Side-chain substitutions in a minibinder against a Streptomyces halobacterial output domain-containing protein

The site on this Streptomyces protein, a halobacterial output domain-containing protein, posed a mixed chemical problem. Nonpolar side chains from its strands and a helix lay beside aspartates and glutamines, so a binder had to cover a greasy patch while accommodating charged and polar neighbors. All structures and effects on binding reported here were calculated, and none was measured.

Target sequence: MDQQEKAAHLERWANPHTCLARVPVRVTDVGDTGEREAVFSPPLDQDARDDLDQLIQADPCFILRLDGSAVEVRAEAHGDLGRLRPAAVLER

Starting 89-residue minibinder: NSESKEEKKEKFVEDMLDWVKDFLEKMLERKGKKTKKAEKKIDDILDELKDFIEEVFREFKHSEEDDEEGTRKAWFKVIKKANKKINNL

Folding the sequences together gives this model.
Amino acid sequence: MDQQEKAAHLERWANPHTCLARVPVRVTDVGDTGEREAVFSPPLDQDARDDLDQLIQADPCFILRLDGSAVEVRAEAHGDLGRLRPAAVLER
Amino acid sequence: NSESKEEKKEKFVEDMLDWVKDFLEKMLERKGKKTKKAEKKIDDILDELKDFIEEVFREFKHSEEDDEEGTRKAWFKVIKKANKKINNL
Repeated sequence: MDQQEKAAHLERWANPHTCLARVPVRVTDVGDTGEREAVFSPPLDQDARDDLDQLIQADPCFILRLDGSAVEVRAEAHGDLGRLRPAAVLER
Repeated sequence: NSESKEEKKEKFVEDMLDWVKDFLEKMLERKGKKTKKAEKKIDDILDELKDFIEEVFREFKHSEEDDEEGTRKAWFKVIKKANKKINNL
């Protein structure tokens, strides 16, 4: 039985020309809620992890690029493992 | 000429300041701390960052190594500075 792990990227763009983060991840659906678990694959070096931590402190939202589509997700960091939730924002 | 001397710097500074303001406001909203005093703190931080961003722009243009990676590094210098200022209480 497949684990339904899929290759994806977490991205953060400052503007259409400036990519602040593009990190390969493997994601697995968690139940039927739209939540996903994600693992960095390959593991991030410390500099890359520090950079992501800077971004997450203020804004945990990223673009998850998966299966040719891009969706806004909210990340919770747990070292190398995290939970990605559909973004539930009413802001612009 | 394909670029003006000040237009590139002004755009760089404006883009970073706009982004950082939104970034810090999102942090305050997430923490339920969006008050009159907190908004003033953000404005003060942006004023202080303007000179710093101009310095970062000069360093970035002087290095000429890799425009994409150099740009990312310049942005993270500013982001780290902004995080220190808002968290330094």

The binder met the target with two helices. Helix 1 ran from target A14 and L20, on the strands, past helical L55 and A58 to the loop residues D59 and P60. Helix 3 covered target T18 and L20 and continued along the helical face bearing D51, Q54 and Q57. Each mutant was made from the current lead, initially the starting design, and compared with it. All substitutions were in the binder.

W19I/F23Y altered two aromatic residues of helix 1. W19 had packed against target A14 and L20, and F23 against target L55 and A58. The result was a large predicted loss, and no reliable bound arrangement emerged. Isoleucine may have covered too little of the strand surface, or the tyrosine hydroxyl may have suited its nonpolar surroundings poorly.

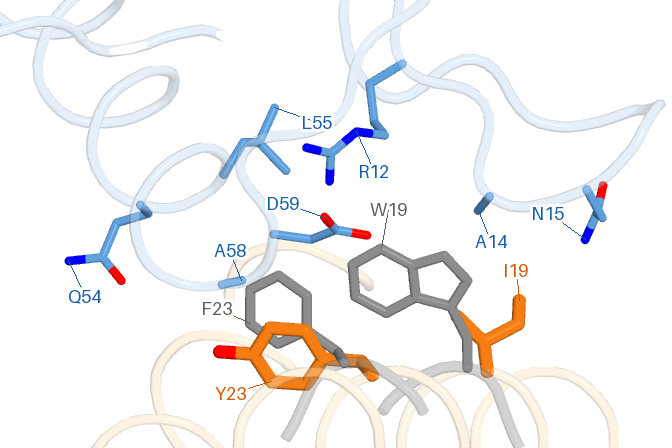
W19I/F23Y near target A14, L55 and A58, with old side chains in gray, new ones in orange and target residues in blue. Here and below, any dashes link polar atoms that lie close in one sampled model; a bond that most other predictions lack is treated as absent in the text.

In helix 3, W75I/F76M replaced a tryptophan lying on target A14, T18 and L20 and a phenylalanine lying on target L20, D51 and L55. Predicted binding was essentially unchanged, and the lead was kept. I75 still reached target T18 and L20, and M76 reached D51 and L55. Binder N83 added packing on target Q57 and A58, perhaps offsetting the loss of the F23 contact with target L55 and the K26 salt bridge to target D59.

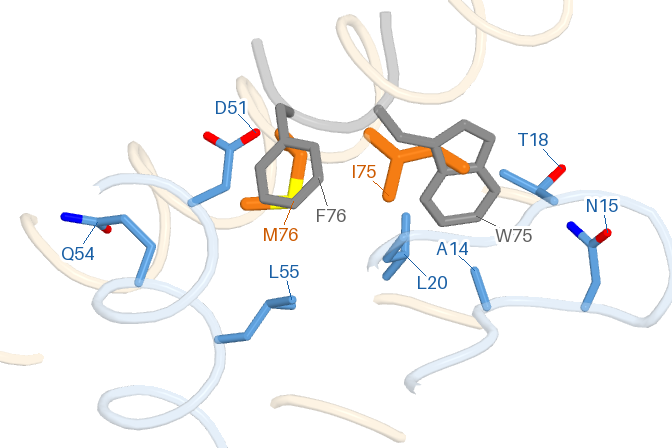
W75I/F76M beside target A14, T18, L20, D51 and L55.

F23L/F76Y/N83Q changed both phenylalanines that touched target L55, along with an asparagine hydrogen-bonded to the backbone and side chain of target Q54. Predicted affinity fell. L23 touched only target A58, while Y76 kept its packing and added a hydrogen bond to the target L20 backbone. Q83 held the backbone bond to target Q54 but lost the other, possibly because its extra methylene displaced the amide.

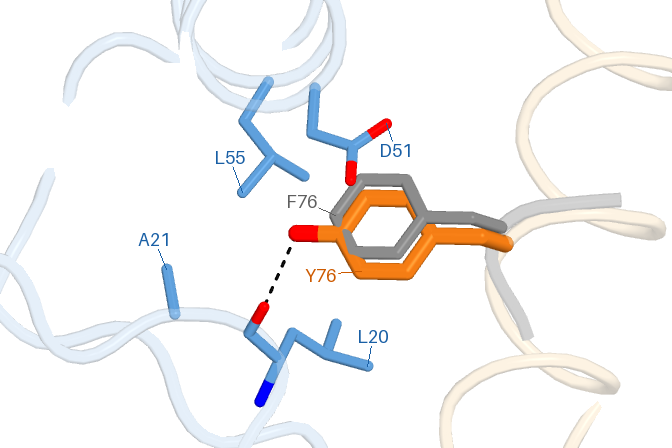
F76Y with target L20, D51 and L55.

F23G/M27I/N83S involved the two helix 1 residues resting on target A58, as well as the asparagine bonded to target Q54. This mutant was expected to be a much weaker binder. Although I27 packed on target Q57 and A58, G23 only grazed A58, and S83 scarcely reached Q54. Losing nonpolar bulk and both of the asparagine's hydrogen bonds was a plausible cause.

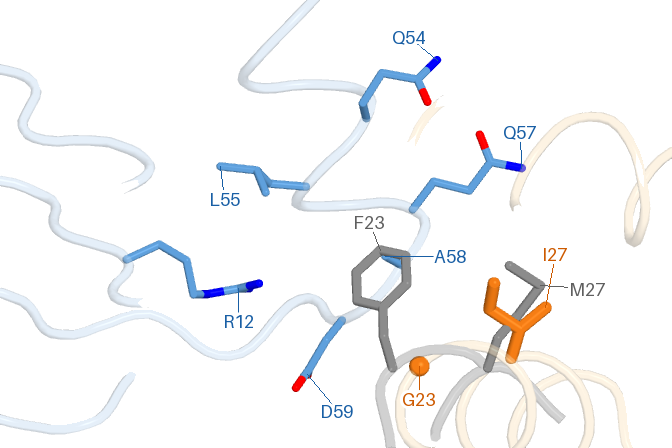
F23G/M27I facing target L55, Q57 and A58.

In R30V/T71I/N83P, the original arginine had packed on target P60, close to the like charge of target R74. T71 had brushed target T18, and N83 had bonded to target Q54. Predicted binding was far weaker. V30 made no lasting contact, I71 remained marginal, and P83 merely skimmed target Q57. Proline cannot reproduce asparagine's hydrogen bonds and may also have distorted helix 3.

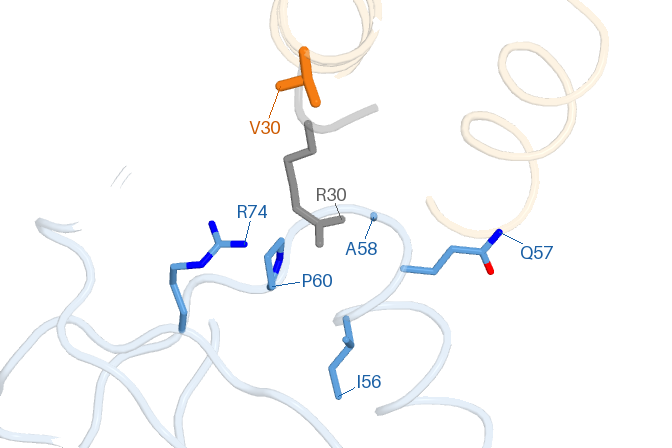
R30V near target P60 and R74.

W19E/F23Y/E29L combined changes at the helix 1 aromatics, which covered target A14, L20, L55 and A58, with one at a glutamate that had no steady target contact. Predicted affinity fell sharply, and the binder could not be placed with confidence. A carboxylate against nonpolar strand residues was probably costly, though F23Y, shared with the first mutant, could also have contributed.

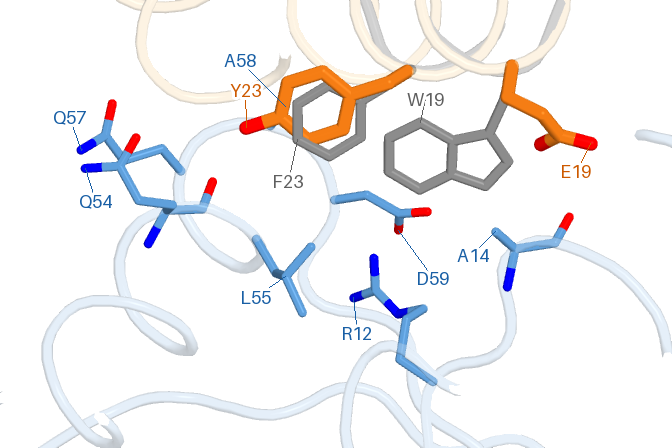
W19E/F23Y laid onto the earlier design's pose, near target A14, L55 and A58.

D15E/K80L/N83R replaced an aspartate at the fringe of target N15, a lysine that paired with target D51 and packed on Q54, and the asparagine bonded to Q54. A predicted loss followed. E15 stayed peripheral. L80 and R83 both packed on target Q54, and R83 hydrogen-bonded to target Q57, but this apparently did not compensate for the missing salt bridge and Q54 hydrogen bonds.

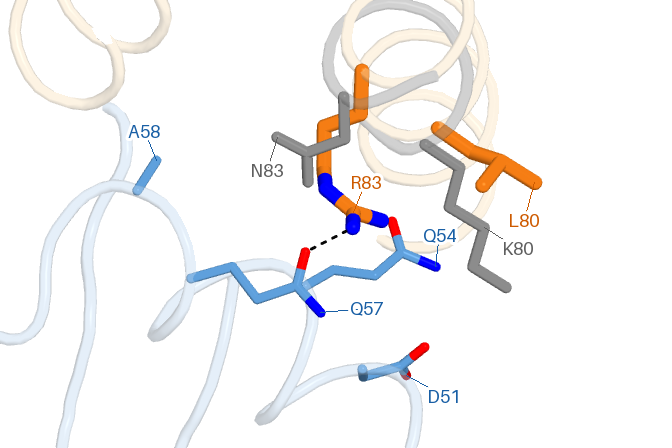
K80L/N83R along target D51, Q54 and Q57.

R30K/W75I changed the arginine on target P60 and the tryptophan over target A14, T18 and L20. Predicted binding was much weaker, with no dependable model of the complex. Because W75I had been tolerated alongside F76M, lysine may have been a poor substitute for arginine despite its matching charge. Alternatively, I75 may have needed M76 beside it.

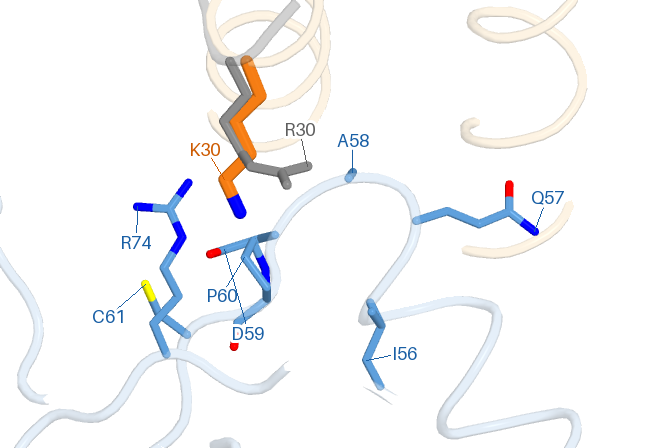
R30K laid onto the earlier design's pose, near target D59, P60 and R74.

D15N/R30Y removed two charges, from the aspartate that brushed target N15 and the arginine near target P60 and R74. Predicted affinity stayed about level, so the lead did not change. The new asparagine made no steady contact, whereas Y30 packed on target P60 and R74. A flat ring may have stood in for the flat guanidinium group while avoiding charge repulsion.

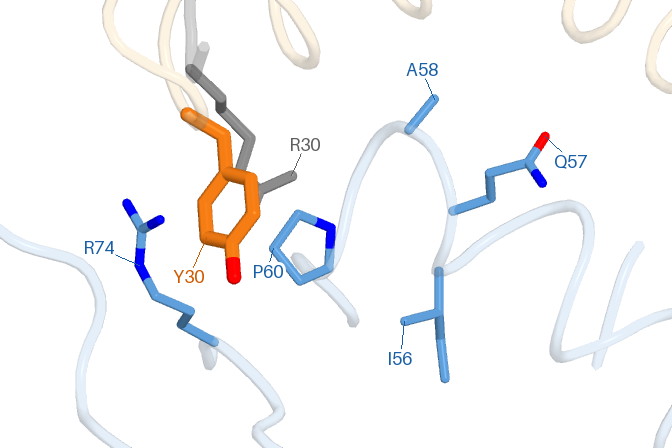
R30Y beside target P60 and R74.

N1S/W19F/F23M altered the noncontacting N-terminal residue, the tryptophan on target A14 and L20, and the phenylalanine on target L55 and A58. It gave a predicted gain and became the current lead. S1 remained uninvolved, F19 preserved both strand contacts, and M23 packed on target A58 alone. Binder R30 gained a hydrogen bond to the target A58 backbone, and N83 gained packing on target Q57. The smaller, still nonpolar pair may have let helix 1 settle more favorably, although no substitution was tested alone.

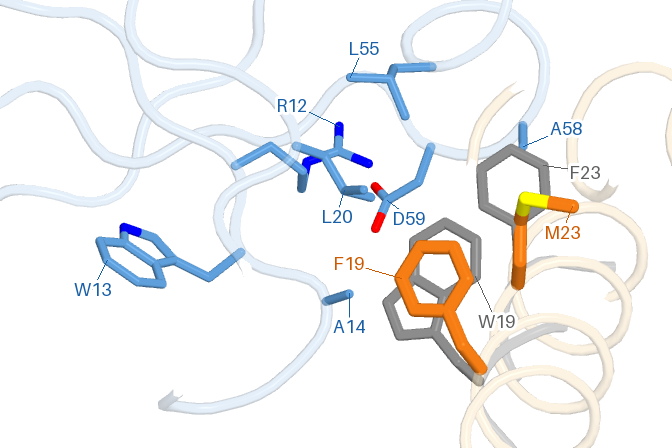
W19F/F23M against target A14, L20, L55 and A58.

K26R/T71A/I79V addressed three residues with only glancing contacts in this lead: K26 with target D59, T71 with target T18, and I79 with target L20, Q54 and L55. The mutant was expected to be a weaker binder. R26 formed a salt bridge to target D59, but A71 lost contact and V79 brushed only Q54. Light packing in helix 3 may have mattered more than an exposed ion pair.

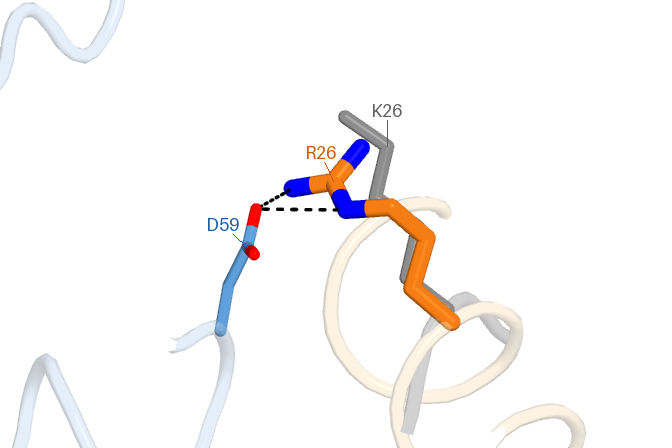
K26R with target D59.

F19L/R30Q/I79Q replaced the ring on target A14 and L20, the arginine engaging target P60 and the A58 backbone, and the isoleucine bordering target L20, Q54 and L55. The predicted loss was large, and the binder's position became uncertain. No contacts could be assigned, but the result resembled those of both earlier mutants lacking an aromatic residue at position 19.

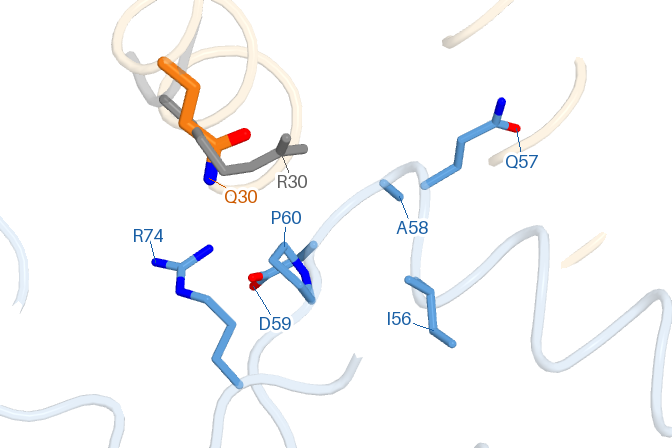
R30Q near target A58, D59, P60 and R74.

With K26Q/R72Q/I79V, the old residues were a lysine grazing target D59, an arginine packed on target L20, and the lightly engaged I79. Predicted affinity dropped steeply. Q72 packed on target C19 and L20, Q26 made no steady contact, and V79 only grazed target L55. Binder F76, K80 and N83 lost packing on target L20, Q54 and Q57, respectively, suggesting a looser fit of helix 3. Removing two positive charges near an acidic surface probably added to the cost.

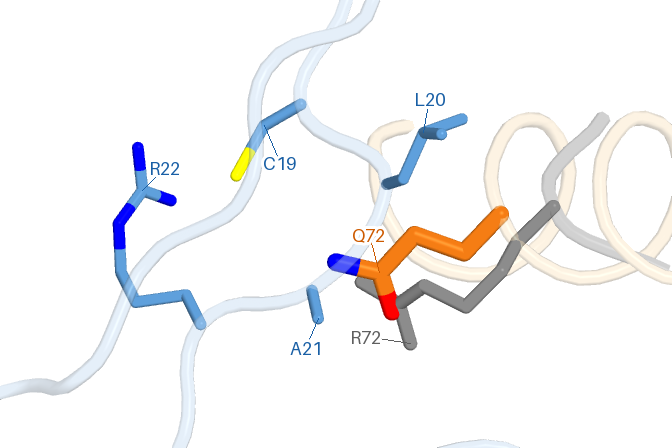
R72Q beside target C19 and L20.

F76M/K80R changed the phenylalanine on target L20, D51 and L55 and the lysine, which in this lead only packed on target Q54. Predicted binding was stronger, and the mutant became the current lead. M76 kept target D51 and L55, while R80 retained Q54 and formed a salt bridge to D51. Neither M76 nor F19 now packed on target L20. Arginine's reach, perhaps aided by a flexible neighbor, may have improved the charge pairing.

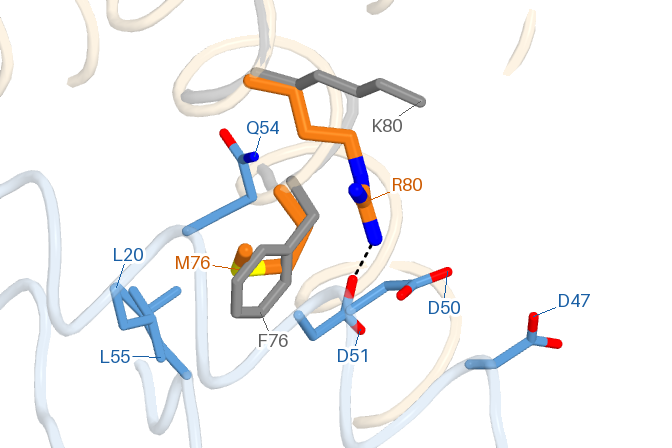
F76M/K80R facing target L20, D51, Q54 and L55.

R30M/R72Y replaced two arginines that now formed salt bridges, R30 with target D59 and R72 with target D51. R72 also packed on target L20. This mutant was expected to bind far more weakly. M30 packed on target P60, and Y72 packed on L20 and hydrogen-bonded to D51. Neutral contacts apparently could not replace the two ion pairs, even though binder K26 took up the bridge to target D59.

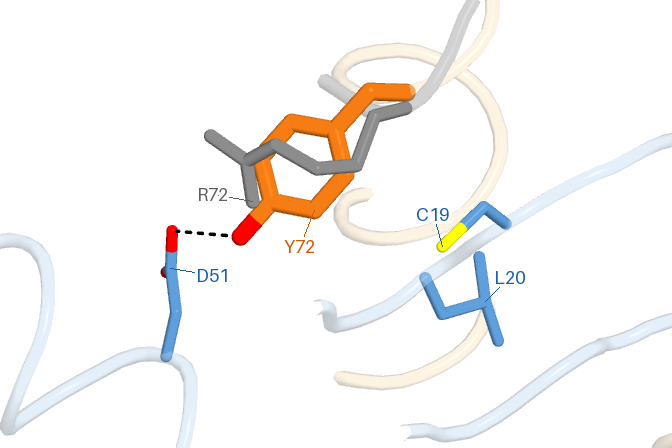
R72Y with target C19, L20 and D51.

R30G/I79W/N87L changed the arginine paired with target D59, the isoleucine skimming target L20, Q54 and L55, and an asparagine hydrogen-bonded to target Q57. Predicted affinity fell. G30 and L87 had no lasting contacts, while W79 hydrogen-bonded to target Q54 and packed on A58. The bulky indole may have crowded its neighbors, since binder R80 lost its packing on target Q54 and N83 lost its bond to that residue's backbone.

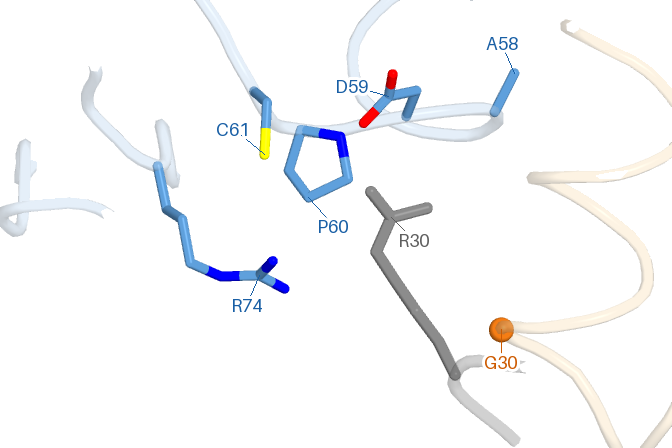
R30G near target D59, P60 and R74.

M27F/E29R replaced the methionine on target A58 and the noncontacting glutamate of helix 1. Predicted binding hardly moved, and the lead was retained. F27 only brushed target Q57, and R29 did not engage the target. A new salt bridge from binder K26 to target D59 may have balanced the lost packing.

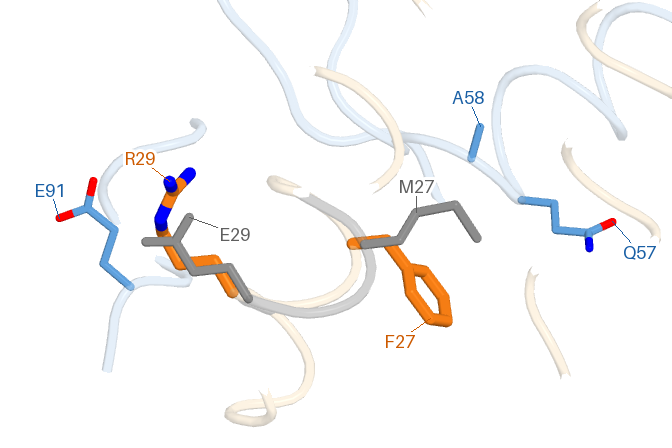
M27F/E29R with target Q57, A58 and E91.

The best design overall carried N1S/W19F/F23M/F76M/K80R. It had a confidently modelled interface and was expected to be a stronger binder than the starting design.

Final sequence: SSESKEEKKEKFVEDMLDFVKDMLEKMLERKGKKTKKAEKKIDDILDELKDFIEEVFREFKHSEEDDEEGTRKAWMKVIRKANKKINNL

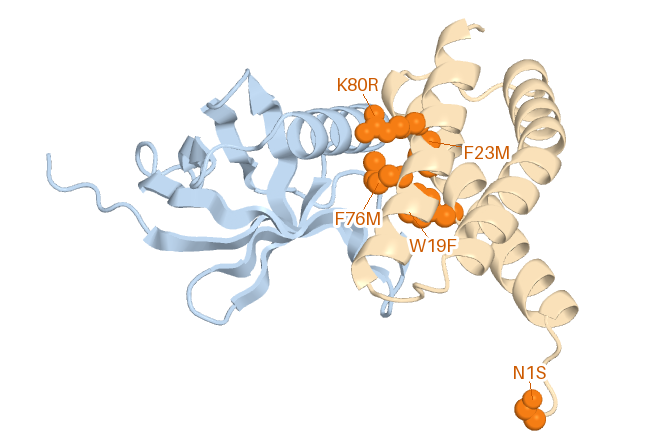
The whole final complex, with the target in pale blue, the binder in pale orange and side chains that differ from the start as orange spheres.

The predictions favored a nonpolar center bordered by basic residues and amides, although every mutant combined substitutions and individual preferences remained inferences. On helix 1, they favored phenylalanine at 19 against target A14, methionine at 23 against target A58, and arginine at 30 near target D59, where tyrosine was also tolerated in the starting background. On helix 3, the favored set was W75 over the target strands, M76 on target L55, arginines at 72 and 80 paired with target D51, and asparagines at 83 and 87 bonded to target Q54 and Q57.

The changes to avoid, each seen only in mutants with predicted losses, were nonaromatic residues at binder position 19, tyrosine, leucine or glycine at 23, neutral residues at 72 or 80, and any tested replacement of I79 or N83. New hydrogen bonds or salt bridges did not reliably raise predicted affinity when established packing or polar contacts were given up.